# A nanobody against the helical face of UPF0122 protein AN640_05395

An aspartate flanked by phenylalanines lay at the centre of the binding site on the target, UPF0122 protein AN640_05395 from an unclassified Candidatus Epulonipiscium. All structures and binding effects described here were predicted by a model, and none was measured at the bench.

Target sequence: MEKFIEITYLFDFYHSLLTQKQQDIIVKYYFEDLSLAEIGEILNISRQGVYDSVKKAEHKLFEHEQKLKLWHKFKKQNNLLNQLEELEIDNLAVKDLIHQLRSEL

Starting nanobody: QVQLVEYGGGSVQAGGYLRLSCVASGSIFNIFAMGWYRQAPGKERELVASIFLVGWILYADSVKGRFTISRDNAKNTVYLQMNSLKPEDTAVYYCAARPLFSPTYDYWGQGTQVTVSS

Modelled complex:
């Protein structure tokens, strides 16, 4: 999985644990697809300053994941649920329970 | 395969409100984000709002404070409540979905017209 995609998942899990500045920089770079130069113009800081801020915010996201492992656990649970669905169990109660489990992830 | 169907478009006067809904069906359990894009005549399609897997929400600056995205997972439905509508909000609104392990919104509805008259 590409690091770019992984950062967007980590942000979804951990954004509330970041400072507002860190949230803003990740949103602009990873979700709004702004270049480092464009972000620098908006925030009135150098391109290098933007880069350093992006890397600091990324590092913080990985620190939270290293400790809490919410994305790792989600991937494992989702994979197990996918495998369970592949068994094609023809039982409405089983199908309902799978749906409920997915909604709680 | 994910199918997305939009409901709730129409015509309103400026200052009015509309509520859009998007019903998802098919292989919906591998969706990371669902959201709304819009395209006005002669303009590029632009993000309006997205709601993500865990519940983080992103709004375009032009709609913050006026539009609210929400989700009902039991109904596989995402809503866009549009308040304080302006003529500039006139566009075709598309529901879109970004699957897990993809960097892009790969699934799109047919779109619903929203017209705001002054």
């Amino acid at each position: 999985m590409e690091k770019f995609i992984e950062i967007t998942y980590l942000f979804d899990f951990y954004h509330s644990l970041l400072t507002q500045k860190q949230q803003d920089i990740i949103v602009k770079y990873y979700f709004e697809d702004l270049s480092l130069a464009e972000i620098g113009e908006i925030l009135n800081i150098s391109r290098q300053g933007v880069y350093d801020s992006v890397k600091k915010a990324e590092h913080k996201l990985f620190e939270h994941e290293q400790k809490l492992k919410l994305w790792h656990k989600f991937k494992k649970q989702n994979n197990l649920l996918n495998q369970l669905e592949e068994l094609e169990i023809d039982n409405l109660a089983v199908k309902d329970l799978i749906h409920q489990l997915r909604s709680e992830l | 395969q994910v199918q997305l169907v939009e409901y709730g478009g129409g015509s309103v006067q400026a200052g009015g409100y509309l509520r859009l809904s998007c019903v998802a069906s098919g292989s919906i359990f591998n969706i990371f984000a669902m959201g709304w894009y819009r395209q006005a005549p002669g303009k590029e399609r632009e993000l309006v709002a997205s709601i993500f897997l865990v519940g983080w929400i992103l709004y375009a600056d032009s709609v913050k404070g006026r539009f609210t995205i929400s989700r009902d997972n039991a109904k596989n439905t995402v809503y866009l409540q549009m308040n304080s509508l302006k003529p500039e909000d006139t566009a075709v609104y598309y529901c879109a979905a970004r699957p897990l392990f993809s960097p892009t919104y790969d699934y799109w509805g047919q779109g619903t017209q929203v017209t705001v008259s002054s």

Residues were numbered sequentially, without an antibody scheme. The aspartate, target D12, initially formed hydrogen bonds with the binder's CDR2 backbone, while CDR1 and CDR3 covered neighbouring surfaces. Each variant was made from, and compared with, the best binder so far, called the reference.

## CDR2 and the tip of CDR3

The first mutation, F52L, replaced a ring lying against target D12 and F31. The variant ranked far worse. Leucine touched the same residues, suggesting that the ring's shape mattered more than contact alone.

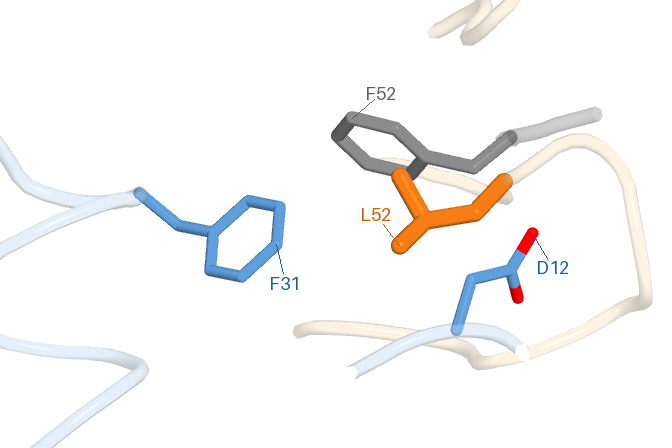
F52L beside target D12 and F31, with the old side chain gray, the new one orange and target residues blue. The close-ups each come from a single predicted structure, whose polar contacts are dashed; the text counts only contacts that most of the models share.

F101V+S102I altered CDR3, where F101 met target M1 and W71 and hydrogen-bonded through its backbone to target Y9, and S102 grazed target I5 and Y9. Predicted binding was greatly reduced. The complex could not be modelled reliably, so contacts offered no explanation.

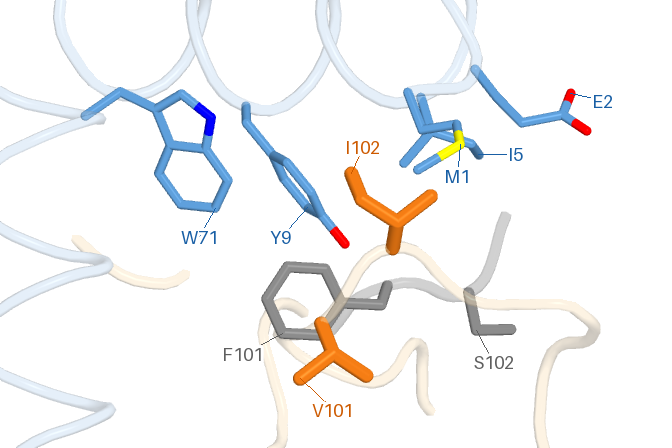
F101V+S102I with target M1, E2, I5, Y9 and W71.

In F52H+W56I, the ring at 52 changed together with a tryptophan spanning target F11, D12, H15, V27 and F31. This pair underperformed severely in silico. Histidine retained only target F31, while isoleucine lost target V27, F31 and the backbone bond to D12. Poorer coverage of this largely hydrophobic patch was a likely cause.

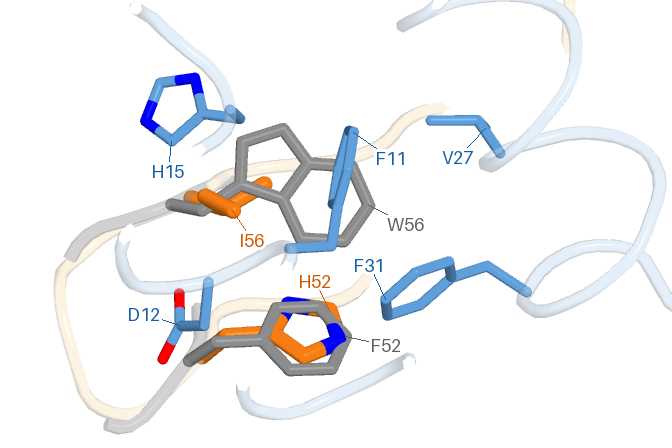
F52H+W56I with target F11, D12, H15, V27 and F31.

F101Y added a hydroxyl to the ring touching target M1 and W71. It ranked better and became the reference. Tyrosine kept its contacts with target W71 and Y9, and binder P103 took over target M1. No new hydrogen bond appeared to explain the gain.

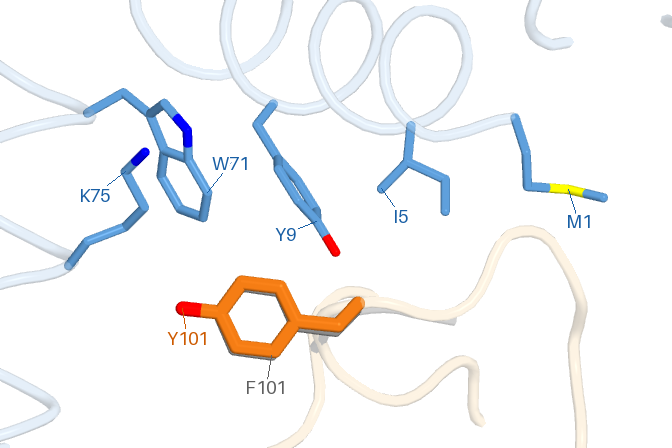
F101Y among target M1, I5, Y9, W71 and K75.

N30S+V54A+P103R involved all three loops. N30 had brushed target N78 and N82, V54 had rested on target D12 and F13, and P103 on target M1 and I5. Predicted binding improved, and all three mutations were carried forward. S30 hydrogen-bonded to the backbone of target R102, A54 preserved valine's contacts, and R103 formed a salt bridge with target E2 while lying along F4 and I5. Charge pairing plausibly contributed, although no mutation was tested alone.

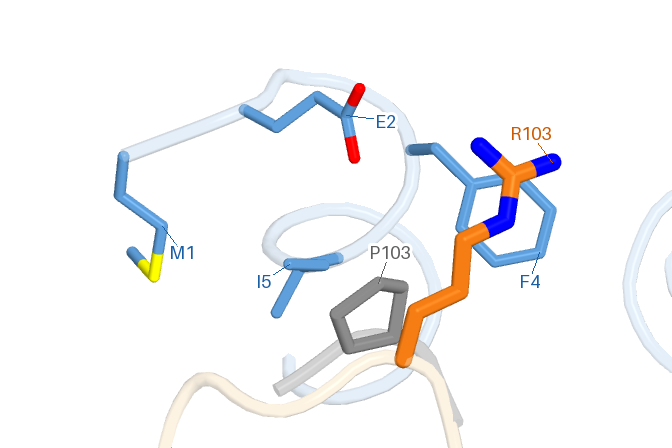
P103R beside target M1, E2, F4 and I5.

## The surfaces around target D12

W56N+R98I replaced the tryptophan on the hydrophobic patch and an arginine then only skimming target T8 and Y9. The combination was expected to hurt binding greatly. N56 reached just target D12 and H15, and I98 had no stable partner. A small amide was probably a poor substitute for the broad indole.

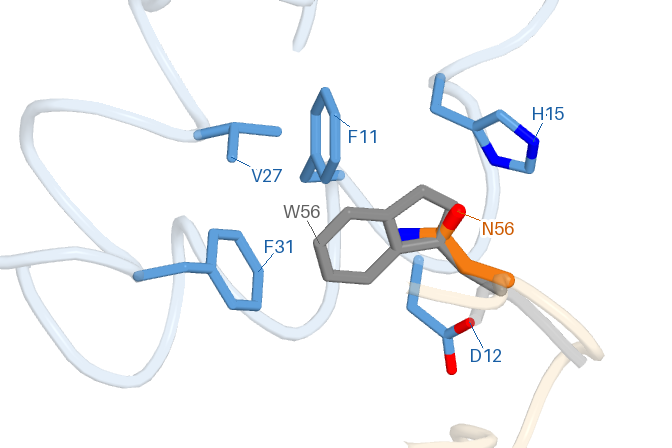
W56N with target F11, D12, H15, V27 and F31.

I28V+M34T+W56L changed the same tryptophan, along with I28, which touched target R102, and M34, which made no lasting contact. Predicted binding was essentially unchanged, and the reference stayed. Neither V28 nor T34 engaged the target, but L56 kept the backbone bond and every partner except target V27. Leucine apparently supplied enough hydrophobic reach in this combination.

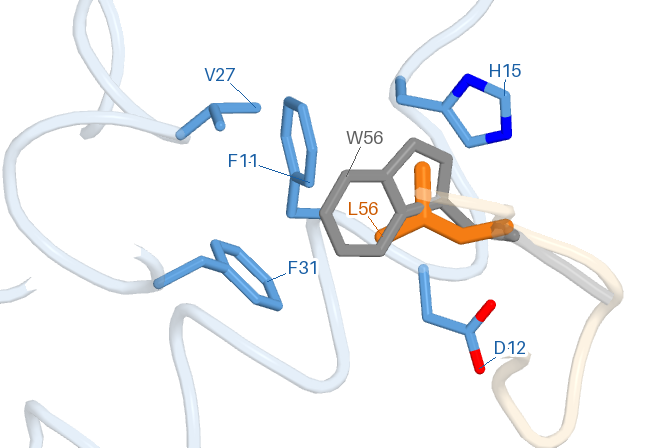
W56L with target F11, D12, H15, V27 and F31.

L53Y+R98Y substituted a leucine packed against target Y9 and F74, and the arginine near target T8. It ranked far worse. Y53 touched target F13, F74 and L105 and hydrogen-bonded to the L105 backbone, whereas Y98 found no steady partner. Either the bulk at 53 or the change at 98 may have outweighed the added contacts.

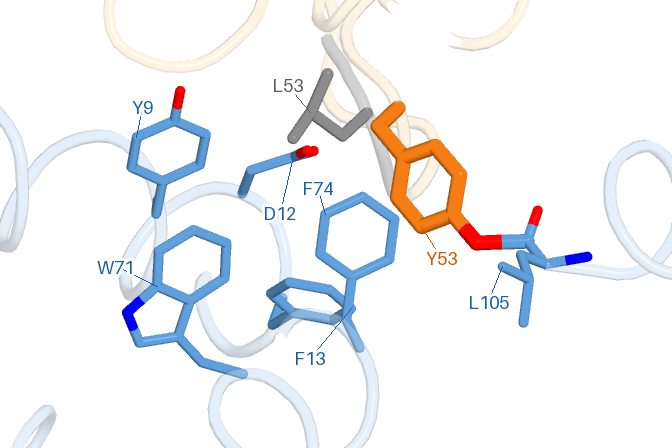
L53Y among target Y9, D12, F13, W71, F74 and L105.

F52W+A54L+P99Y enlarged three residues: F52 on target D12 and F31, A54 on target D12 and F13, and P99 at the edge of target Y9. Predicted binding fell sharply. W52 additionally reached target T8 and Y9, and the other two kept their partners. However, binder G55 and Y101 lost their backbone bonds to target D12 and Y9, suggesting that the extra volume displaced the loops.

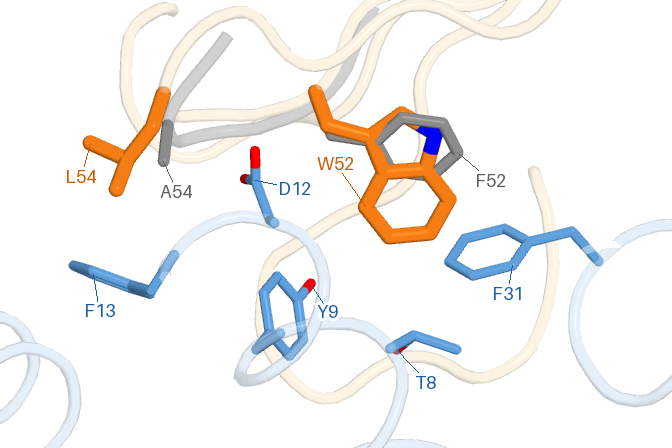
F52W+A54L with target T8, Y9, D12, F13 and F31.

## The edges of the site

S30N+R103G exchanged the serine bonded to target R102 and the arginine paired with target E2. The variant ranked about level with the reference and was not adopted. N30 hydrogen-bonded to target N78, while G103 scarcely reached target I5. The salt bridge therefore seemed dispensable, unless other contacts compensated.

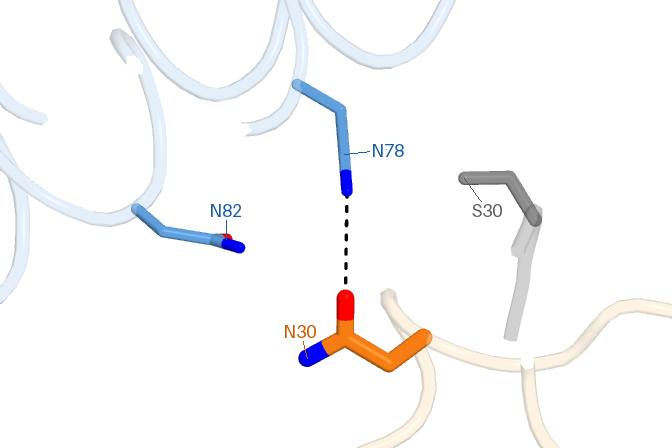
S30N near target N78 and N82, with the old binder superimposed on the new pose.

F29H+M34T changed two residues that lacked steady target contacts in the reference. It outperformed that design in silico and replaced it. H29 lay against target R102, and T34 remained uninvolved. Binder F32 gained packing on target T8, Y9 and D12, while binder S30, I31 and L53 gave up contacts. A resettling of CDR1 may explain the gain, which could not be assigned to either mutation.

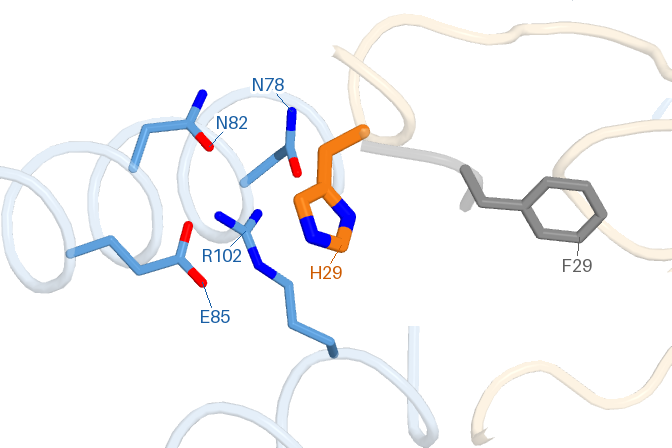
F29H near target N78, N82, E85 and R102, with the old binder superimposed on the new pose.

## The CDR2 turn and neighbouring loops

F32I+L53V+A54Y replaced the ring on target T8, Y9 and D12, the leucine on target F74, and the alanine on target D12 and F13. Predicted binding was reduced. Positions 53 and 54 kept their partners, but I32 held only target Y9, so lost packing was one possible cause.

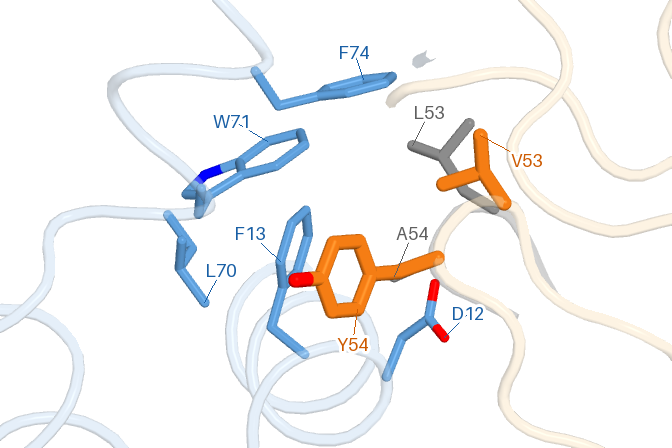
L53V+A54Y with target D12, F13, L70, W71 and F74.

A54I+G55R altered adjacent residues whose backbones bonded to target D12. The pair ranked worse. I54 retained alanine's contacts, whereas R55 lost its bond and only brushed the aspartate. Glycine may have allowed a turn conformation less accessible to arginine.

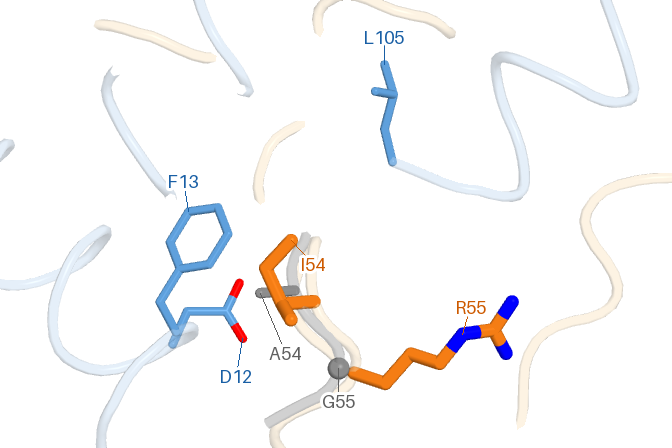
A54I+G55R beside target D12, F13 and L105.

A54Y was then made alone, at the alanine facing target D12 and F13. It underperformed in silico. Tyrosine had the same partners, so contacts did not explain the loss, though the turn may have had little room for a large side chain.

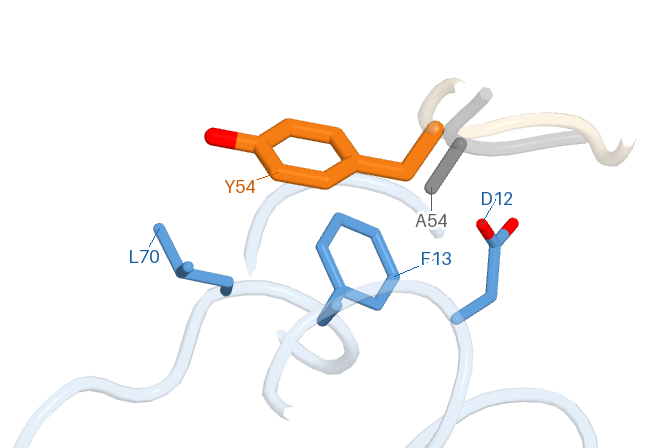
A54Y beside target D12, F13 and L70.

H29K+F32L+A54W changed that alanine again, with the histidine on target R102 and the ring over target T8, Y9 and D12. The variant ranked far worse. K29 formed a salt bridge with target E85 but approached the similarly charged R102. L32 kept only target Y9, while W54 spread to target Y9, W71, F74 and the L105 backbone. Repulsion, lost packing and crowding could each have contributed.

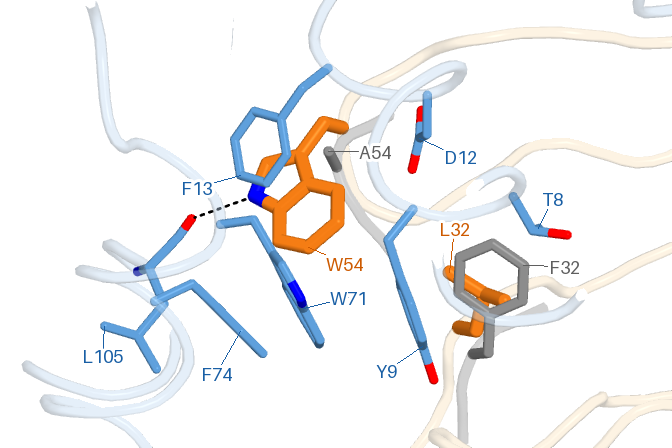
F32L+A54W with target T8, Y9, D12, F13, W71, F74 and L105.

W56Q replaced only the tryptophan covering target F11, D12, H15, V27 and F31. This mutation was expected to hurt binding. Glutamine kept the backbone bond but relinquished target V27 and F31. Binder L58 picked up both, apparently without making up for the missing hydrophobic surface at 56.

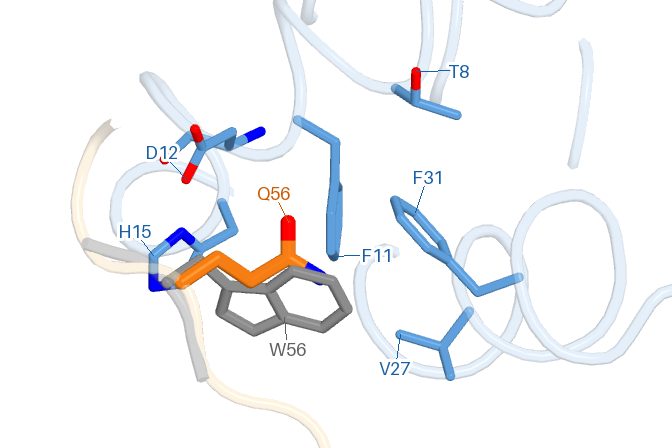
W56Q with target T8, F11, D12, H15, V27 and F31.

H29F+R98L+Y101G exchanged the histidine on target R102, an arginine now hydrogen-bonded to target T8, and the tyrosine on target M1. Predicted binding was about the same, and the reference was retained. F29 still met target R102, L98 had no stable contact, and G101 preserved the backbone bond to target Y9. That bond may have mattered more than the ring at 101.

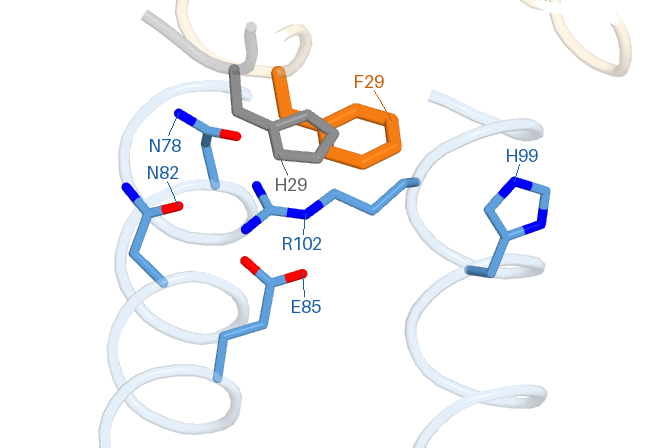
H29F near target N78, N82, E85, H99 and R102.

## The interface as a whole

The best design carried F29H+N30S+M34T+V54A+F101Y+P103R. It ranked far better than the starting nanobody, and its interface was predicted with confidence.

Final sequence: QVQLVEYGGGSVQAGGYLRLSCVASGSIHSIFATGWYRQAPGKERELVASIFLAGWILYADSVKGRFTISRDNAKNTVYLQMNSLKPEDTAVYYCAARPLYSRTYDYWGQGTQVTVSS

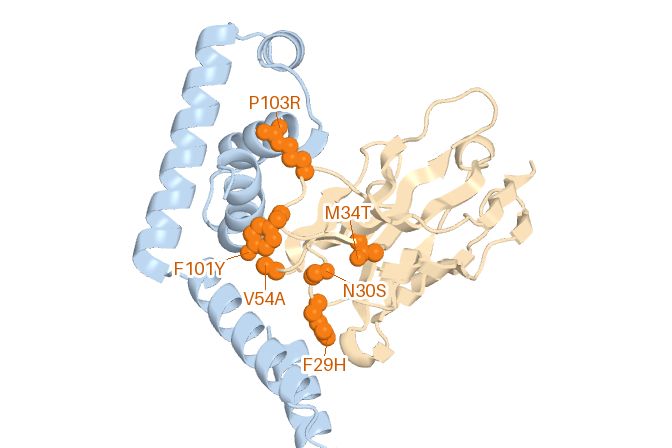
The final complex, with the target pale blue, the binder pale orange and side chains that differ from the start as orange spheres.

The predictions favored a binder whose backbone at positions 53 to 56 hydrogen-bonded to target D12, surrounded by hydrophobic packing. The preferred arrangement was phenylalanine at 52, leucine at 53, a small residue at 54, glycine at 55, and tryptophan, or possibly leucine, at 56 to reach target F31. Outside CDR2, they favored phenylalanine at 32 and a backbone bond from 101 to target Y9, with tyrosine preferred to phenylalanine at 101. Binder positions 29, 30, 98 and 103 accepted different side chains in some combinations.

Single mutations argued against leucine at 52, tyrosine at 54 and glutamine at 56. Combined mutations argued less directly against other bulky residues at 54, arginine at 55, aliphatic residues at 32, and paired β-branched residues at 101 and 102. Overall, the predictions favored preserving the close fit around target D12 over enlarging side chains to reach more of the target.